# Designing a minibinder against an anti-sigma factor antagonist

Target, an anti-sigma factor antagonist from Thermomonosporaceae (possibly a single domain of the protein): MDFAIAHHLEGEIAVVEVSGWIEISSAPQLRDTLIGLIDEGHLHLVLDLSPAVFLDSTGLGVLVGLLHRLRSRDGSLAIAGAKGRVYQTFQVSQLTQILTLTDTVEDAIVAVNTGVASTSSPLGERD

Starting binder, 81 residues: PNDNDFDLFGDDIEEMLAAAFSLIREQLKKNGASEENLEKLEKLREYFMKEMRKEKDLEFDQNEFLDRLFEALKKFLEEIQ

Predicted starting complex, target first:
Amino acid sequence: MDFAIAHHLEGEIAVVEVSGWIEISSAPQLRDTLIGLIDEGHLHLVLDLSPAVFLDSTGLGVLVGLLHRLRSRDGSLAIAGAKGRVYQTFQVSQLTQILTLTDTVEDAIVAVNTGVASTSSPLGERD
Amino acid sequence: PNDNDFDLFGDDIEEMLAAAFSLIREQLKKNGASEENLEKLEKLREYFMKEMRKEKDLEFDQNEFLDRLFEALKKFLEEIQ
Repeated sequence: MDFAIAHHLEGEIAVVEVSGWIEISSAPQLRDTLIGLIDEGHLHLVLDLSPAVFLDSTGLGVLVGLLHRLRSRDGSLAIAGAKGRVYQTFQVSQLTQILTLTDTVEDAIVAVNTGVASTSSPLGERD
Repeated sequence: PNDNDFDLFGDDIEEMLAAAFSLIREQLKKNGASEENLEKLEKLREYFMKEMRKEKDLEFDQNEFLDRLFEALKKFLEEIQ
């Protein structure tokens, strides 16, 4: 399976579809594409990994670095649709403590929007 | 600046390592982790920083290094639960 990456916009959020194998040979293209989106002003990203087949530690490293870069700019990242071996990679690494994973792109969009709302409006107190 | 860009095959691993430990440390603090567990995390970070820097002069397999890192983080996080 060949690596491929494409994106579209859902409002202010860039939804990035990643297919195929995410590993050392494809990780630079993944990183460069995502940084390019950030440079274009997209600070709220959803990675749709539903078409992804394989993810290794190099791919995880790219995602961790991306999250850190986004947070330093008050942005956000959510990862949608990871299944099978790809989901297991996130689960066994226990990076779900720092990476937001959802079943669907719609849920990831909600998660990213919730982060934006919390940052820009502290009136979310429920006391 | 240009110096803040990183490369997955060079200094990017050092910066990614720092990022991973920073993100995990902040999450553990939010979750109320003990000072002992935060110190264990810091010692793990120091270990991997030293290993990465030692291996720069050898045939360095970035994927194998990251496998060891994430496996160690997994074991640490499982132990403190």

## The site

The site is mostly helical. The target's L60, G61, V62, V64, L67, L95 and I98 offer a nonpolar surface, bordered by S57 and T58, by R31, H68, R69 and R71, and by S93, Q94 and Q97. The starting binder meets it mainly with helix 1 (D12, M16, A19, L23) and helix 3 (N63, L66, D67, F70, L77).

All structures and binding effects described here are computed predictions, and none has been measured. Each design is built on the current lead and compared with it.

## The centre and the Q94–Q97 edge

The first design, M16A/S22F/F70Y, is expected to hurt binding. In the starting binder, M16 rests on the target's G61, S22 grazes its H68, and F70 lies against its S57, L60 and L95. The variant cannot be placed reliably on the target, so its new contacts are unknown. Shortening one nonpolar side chain and adding a hydroxyl to another could both be costly, but the edits cannot be separated. The starting binder remains the lead.

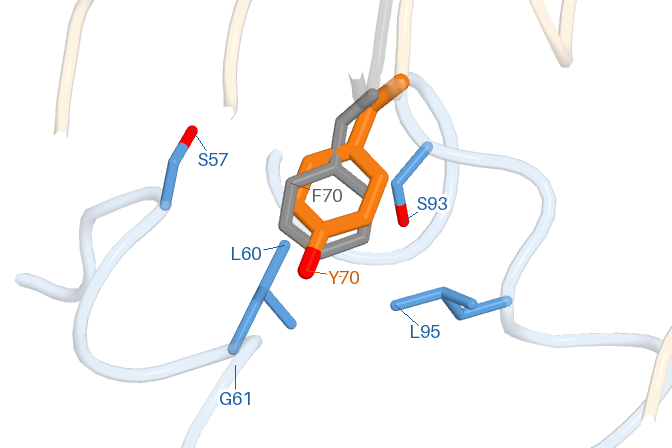
F70Y beside the target's S57, L60, G61, S93 and L95, with the old side chain gray, the new one orange and target residues blue. These views use one predicted model apiece and draw its polar contacts as dashes; the text counts only contacts that most of the models share.

With K74A, the modelled interface improves. The lysine on helix 3 only brushes the target's V92 and Q94, whereas alanine sits against S93 and Q94. The binder's F70 also reaches the target's V64. Replacing a long, charged side chain with a methyl group probably lets the helix settle more snugly. K74A is carried forward.

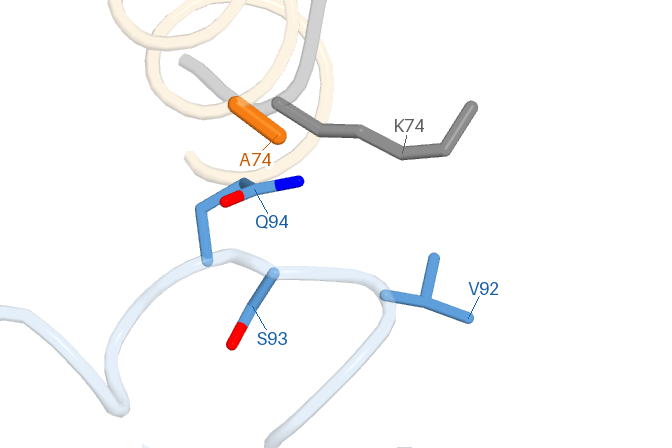
K74A with the target's V92, S93 and Q94.

Next comes I24V/Q27H/D61P, and the modelled interface improves greatly. On helix 1, Q27 rests against the target's I98; histidine keeps that contact and also packs against and hydrogen-bonds to Q97. The binder's residue 24 goes from no lasting contact to grazing I98, while its loop residue 61 stays off the target as either aspartate or proline.

Elsewhere, the binder's N63 and D67 gain backbone hydrogen bonds to the target's S57, while N63 lets go of T58 and the binder's L23 leaves I98. Histidine's polar ring seems suited to this mixed edge, and proline may stiffen the loop before helix 3, but no edit can be credited alone. All three join the lead.

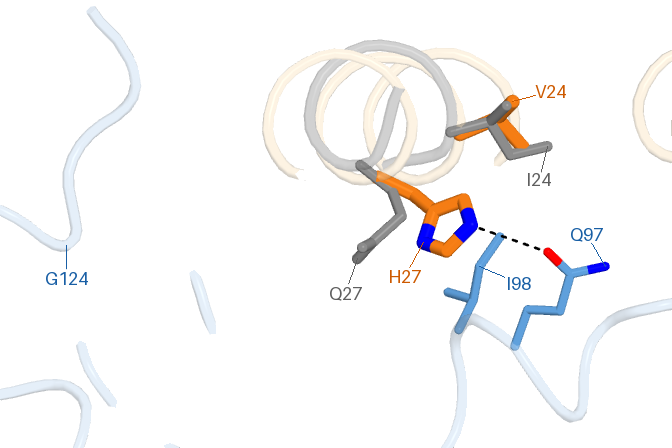
Q27H and I24V with the target's Q97, I98 and G124.

## The H68 side and the S57 contact

L23F/D67H/Q81T is expected to hurt considerably. The binder's L23 nestles among the target's V64, L67, H68 and R71, and phenylalanine keeps these while adding I98. However, histidine at 67 only skims the target's S57, to which aspartate hydrogen-bonds, and threonine at the C-terminus loses glutamine's bond to the target's Q97. The binder's H27 also leaves I98, and its N63 loses the S57 bond. Lost polar contacts or crowding by the ring could be responsible, and the lead is unchanged.

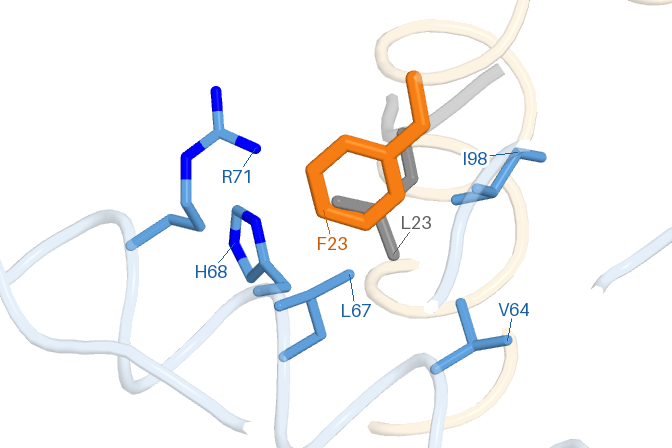
L23F among the target's V64, L67, H68, R71 and I98.

The modelled interface deteriorates sharply with A19Q/N63R/D67N. The binder's A19 touches the target's V64 and H68, but glutamine touches only H68. Arginine at 63 retains the backbone bond to the target's S57 and adds packing on T58, while asparagine at 67 still bonds to S57 but loses the backbone bond. Farther away, the binder's D12 loses its salt bridge to the target's R31, which bonds to the backbone at binder L8 instead, and M16 leaves the target's V62. A larger residue at 19 may displace helix 1, though that edit is not tested alone.

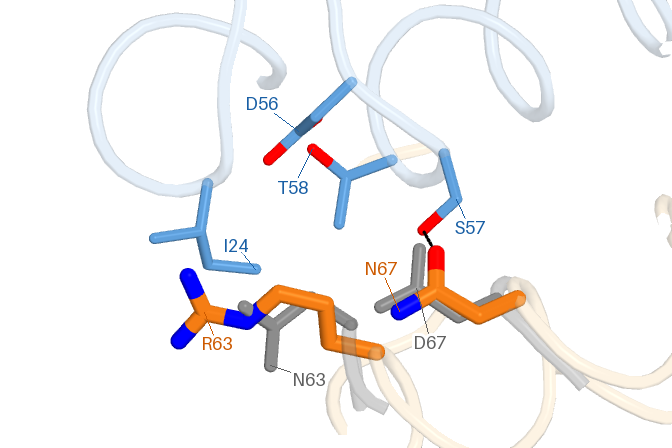
N63R and D67N near the target's I24, D56, S57 and T58.

For F9Y/M16Q/L23R, the modelled interface deteriorates severely. In the lead, loop residue F9 just reaches the target's R31, M16 covers its G61 and V62, and L23 sits by its V64, L67, H68 and R71. The variant has no dependable binding arrangement. Plausibly, polar groups at 16 and 23 suit these surfaces poorly, especially a positive charge next to the target's R71.

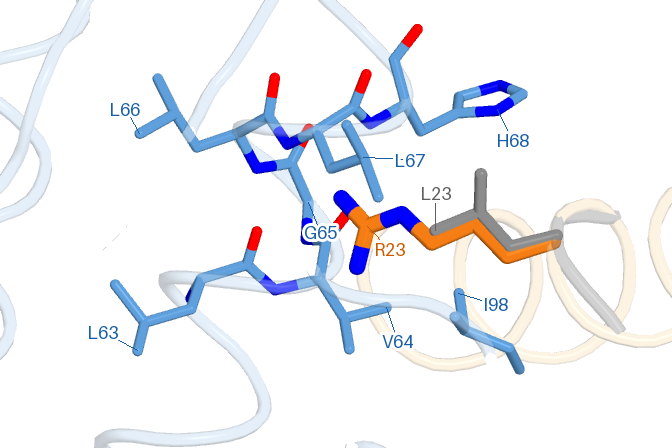
L23R, overlaid on the earlier design's pose, with the target's L63, V64, G65, L66, L67, H68 and I98.

K29I leaves the modelled interface about as good as before. Neither lysine nor isoleucine at this helix 1 position holds a contact with the target. The binder's F9 picks up the target's P28, and the backbone bonds from binder N63 and D67 to the target's S57 disappear with little net effect. The lead keeps K29.

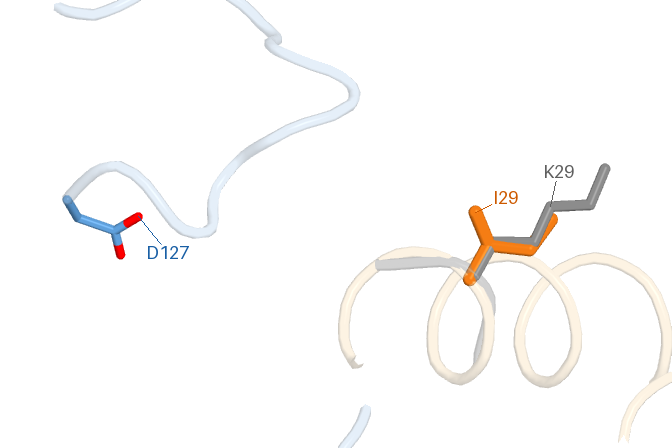
K29I with the target's D127.

The combination F9L/S22R/F70Y is expected to hurt badly. The lead's F9 and S22 make only glancing contact with the target's R31 and H68, respectively, whereas F70 is surrounded by the target's S57, L60, G61, V64 and L95. Again the variant cannot be positioned with confidence. F70Y is a suspect because it alters a well-enclosed residue, but arginine at 22 also brings positive charge toward an arginine-rich border.

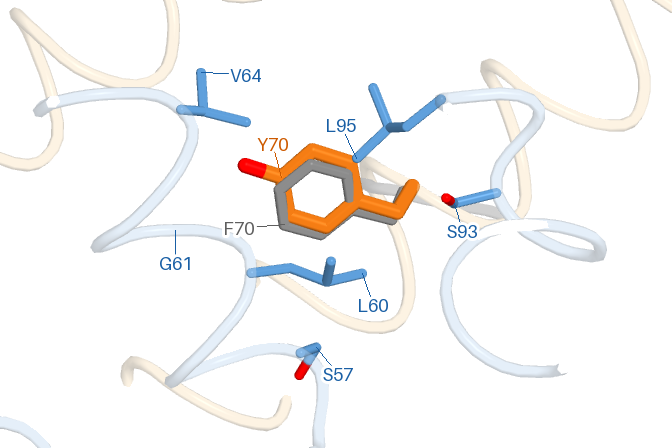
F70Y amid the target's S57, L60, G61, V64, S93 and L95.

## The R31 side and helix 3

D12Q is expected to make little difference. On helix 1, aspartate forms a salt bridge with the target's R31, whereas glutamine simply lies against it. The binder's nearby E15 takes over the bridge, which may compensate. Its N63 also regains a hydrogen bond to the target's T58, as the backbone bonds to S57 drop out. D12 stays in the lead.

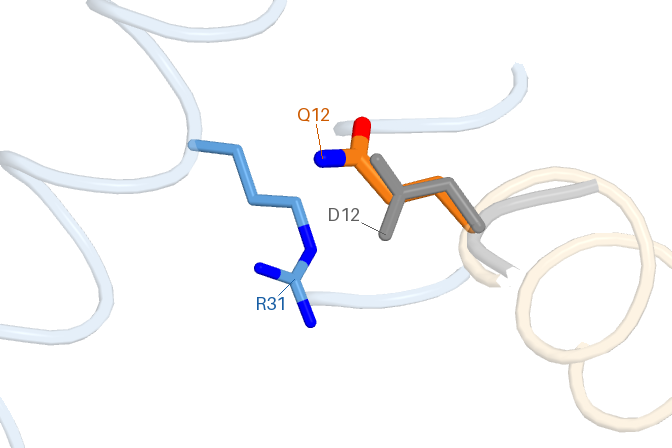
D12Q next to the target's R31.

With L66F, the modelled interface deteriorates. Both leucine and phenylalanine at this helix 3 position pack against the target's S57 and T58, and the binder's Q62 gains a contact with the target's I24. These contacts do not explain the decline, although a rigid ring may fit the surface less comfortably.

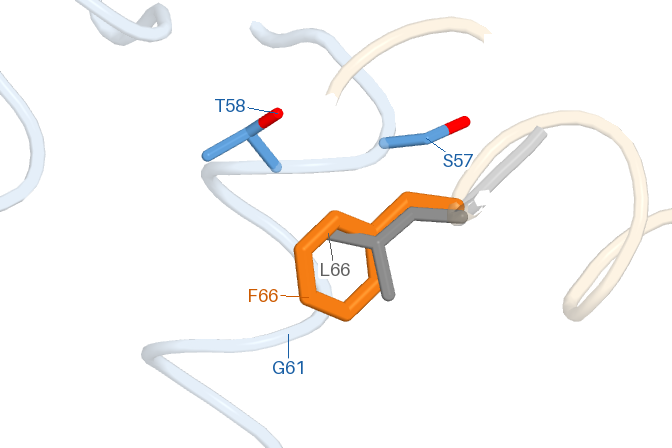
L66F with the target's S57, T58 and G61.

L23A/L66A/L77F is expected to hurt substantially. Alanine at 23 gives up leucine's close packing and only grazes the target's V64, R71 and I98. Alanine at 66 keeps the target's S57 but loses T58, while phenylalanine at 77 extends leucine's contact with the target's Q94 to Q97. The binder's M16 also leaves the target's V62, and the backbone bonds to S57 vanish. The trimmed leucines probably leave gaps that extra bulk at the edge cannot offset.

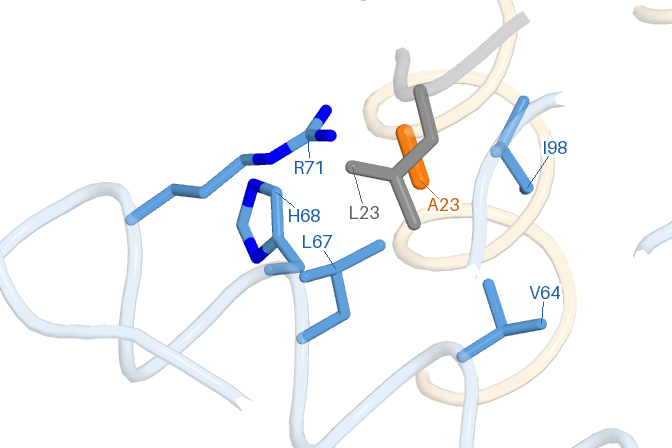
L23A with the target's V64, L67, H68, R71 and I98.

The modelled interface holds roughly steady under D12H. Histidine replaces the salt bridge to the target's R31 with a hydrogen bond and packing, and the binder's D67 loses its backbone bond to the target's S57. As with glutamine, the binder's E15 pairs with R31, suggesting that the acidic partner need not come from position 12. The edit is not adopted.

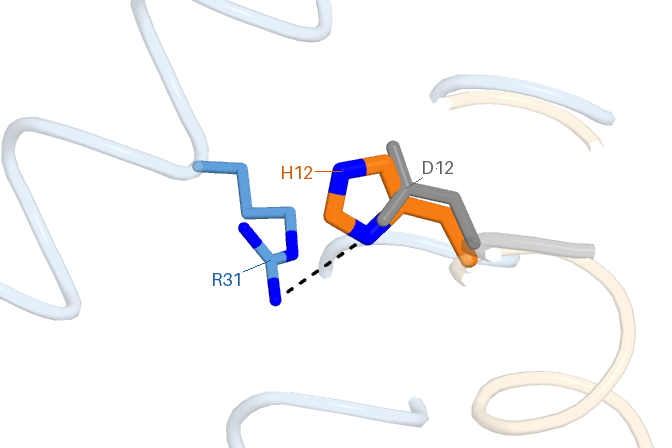
D12H next to the target's R31.

Q81L is expected to hurt. The binder's terminal glutamine hydrogen-bonds to the target's Q97, which leucine cannot do with its side chain and hardly reaches. The binder's V24 packs more closely on the target's I98, and the backbone bonds to S57 are lost. Since those also vanish with the neutral K29I and D12Q, the missing Q97 bond is the likelier cause.

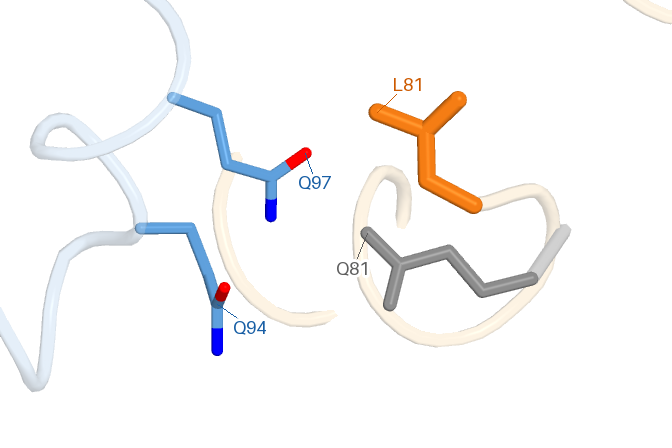
Q81L near the target's Q94 and Q97.

## The surface around V64

The modelled interface deteriorates markedly with L23M. Methionine keeps leucine's contacts with the target's V64 and L67 and adds I98, but leaves H68 and R71. The binder's F70 loses the target's L95, while its F6 gains the target's A27, P28 and V62. This single edit suggests that being nonpolar is not enough at 23, and that leucine's compact, branched shape matters.

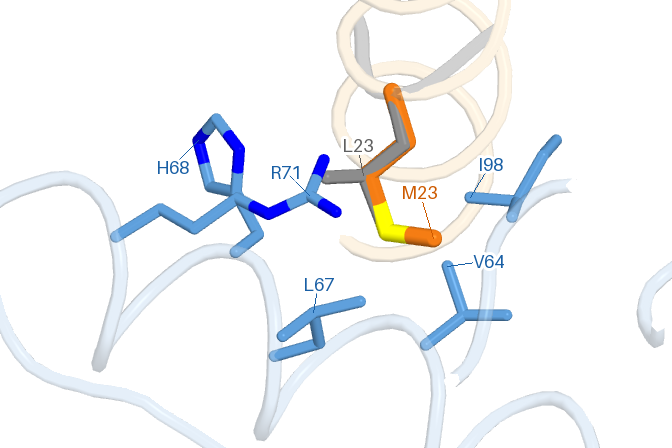
L23M among the target's V64, L67, H68, R71 and I98.

On its own, F70Y is expected to hurt a great deal. Tyrosine stays against the target's S57 and L60 and hydrogen-bonds to the backbone of G61, but loses phenylalanine's packing on G61, V64 and L95. The binder's V24 moves closer to the target's I98. Accommodating the hydroxyl apparently draws the ring out of its nonpolar seat, at a cost the new bond does not repay. This may also have contributed in the earlier designs containing F70Y.

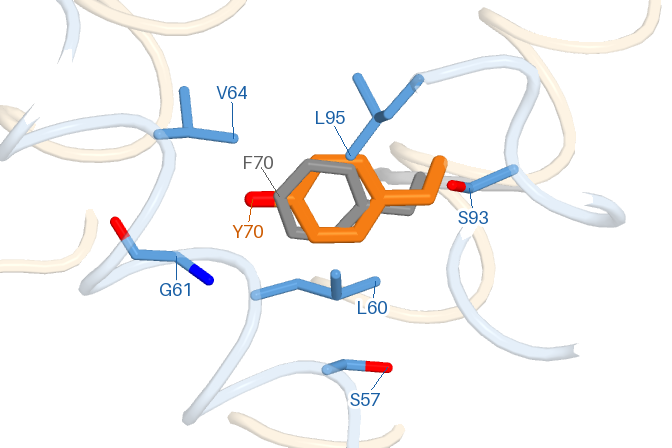
F70Y with the target's S57, L60, G61, V64, S93 and L95.

With H27Y/D67N/F70I, the modelled interface deteriorates steeply. Tyrosine at 27 reproduces histidine's contacts with the target's Q97 and I98, and asparagine at 67 again bonds to S57 without the backbone bond. Isoleucine at 70 touches the target's S57, L60 and S93 but misses G61, V64 and L95. The binder's M16, A19 and L66 lose the target's V62, V64 and T58, respectively. Poorer filling at 70 would echo the tyrosine result, although the other edits may share the blame.

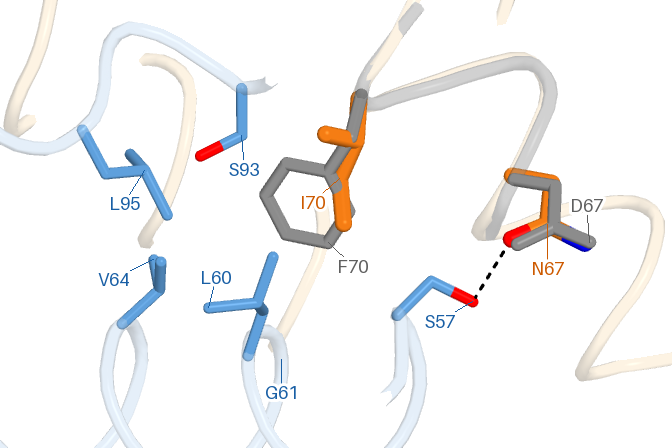
F70I and D67N with the target's S57, L60, G61, V64, S93 and L95.

## Charged positions along helix 1

D12Y/E26V/D67Y is expected to hurt heavily. Tyrosine at 12 lies against the target's R31, and the binder's E15 again takes over the salt bridge. Valine at 26 loses glutamate's bridge to the target's R71 and makes no lasting contact. Tyrosine at 67 keeps only the backbone bond to the target's S57. Given the tolerance seen at 12, the other two edits are likelier culprits, though tyrosine's bulk at 12 may also count. Removing three acids could also weaken attraction to the target's arginines.

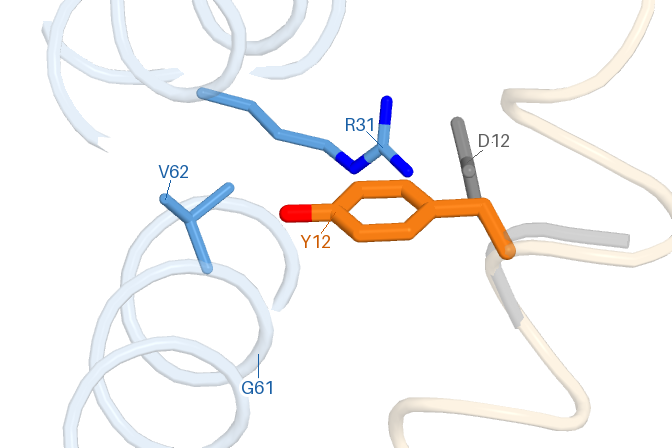
D12Y with the target's R31, G61 and V62.

K29R is expected to have essentially no effect. Like lysine and isoleucine, arginine at this binder position finds no stable partner on the target, and the lead stays as it is.

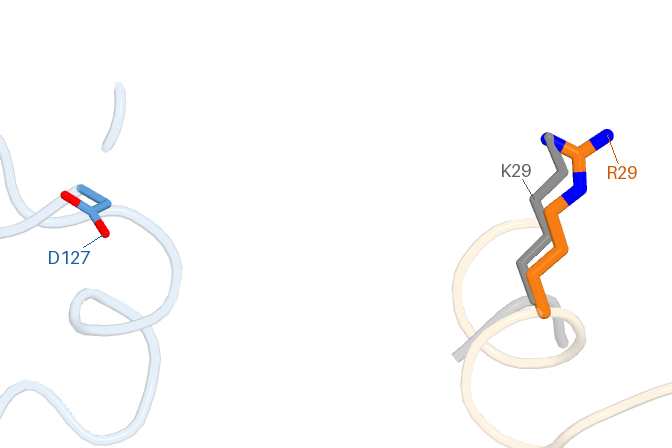
K29R with the target's D127.

## The resulting binder

The best design overall carries I24V/Q27H/D61P/K74A. Its interface is modelled with confidence, and it is predicted to bind far better than the starting binder.

Final binder: PNDNDFDLFGDDIEEMLAAAFSLVREHLKKNGASEENLEKLEKLREYFMKEMRKEKDLEFPQNEFLDRLFEALAKFLEEIQ

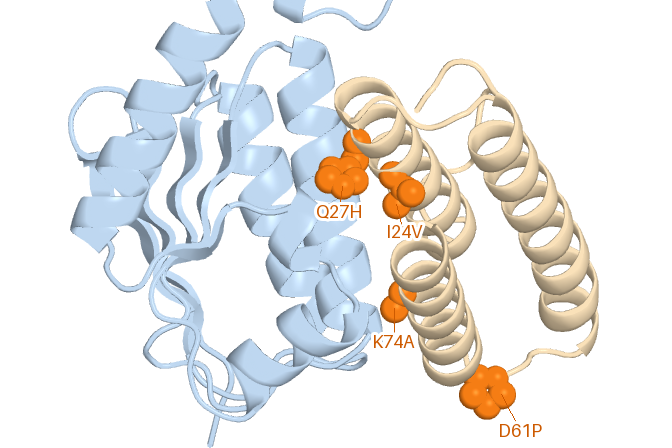
The final complex, with the target pale blue, the binder pale orange and side chains that differ from the start as orange spheres.

## What this target wants from a binder

The predictions favor a closely fitted nonpolar centre. Binder F70 lies over the target's L60, G61, V64 and L95, and binder L23 among its V64, L67, H68 and R71. Even the conservative edits F70Y and L23M carry large predicted penalties. Leucine is preferred to phenylalanine at 66, and alanine to lysine at 74. Binder M16, A19 and L77 complete the packing, though they are only ever changed alongside other residues.

At the border, the predictions favor polar partners. The target's Q97 hydrogen-bonds to binder Q81, where leucine fares worse, and to H27, whose benefit cannot be separated from V24 and P61. Binder D67 bonds to the target's S57, and every design replacing it fares much worse, always with other edits present. Binder D12, E15 and E26 pair with the target's R31, R69 and R71. Position 12 tolerates glutamine or histidine, with E15 then bridging to R31, and position 29 tolerates isoleucine or arginine.

The models argue against adding polar groups to the centre, trimming or enlarging its leucines, and trading the border's hydrogen-bonding side chains for nonpolar ones.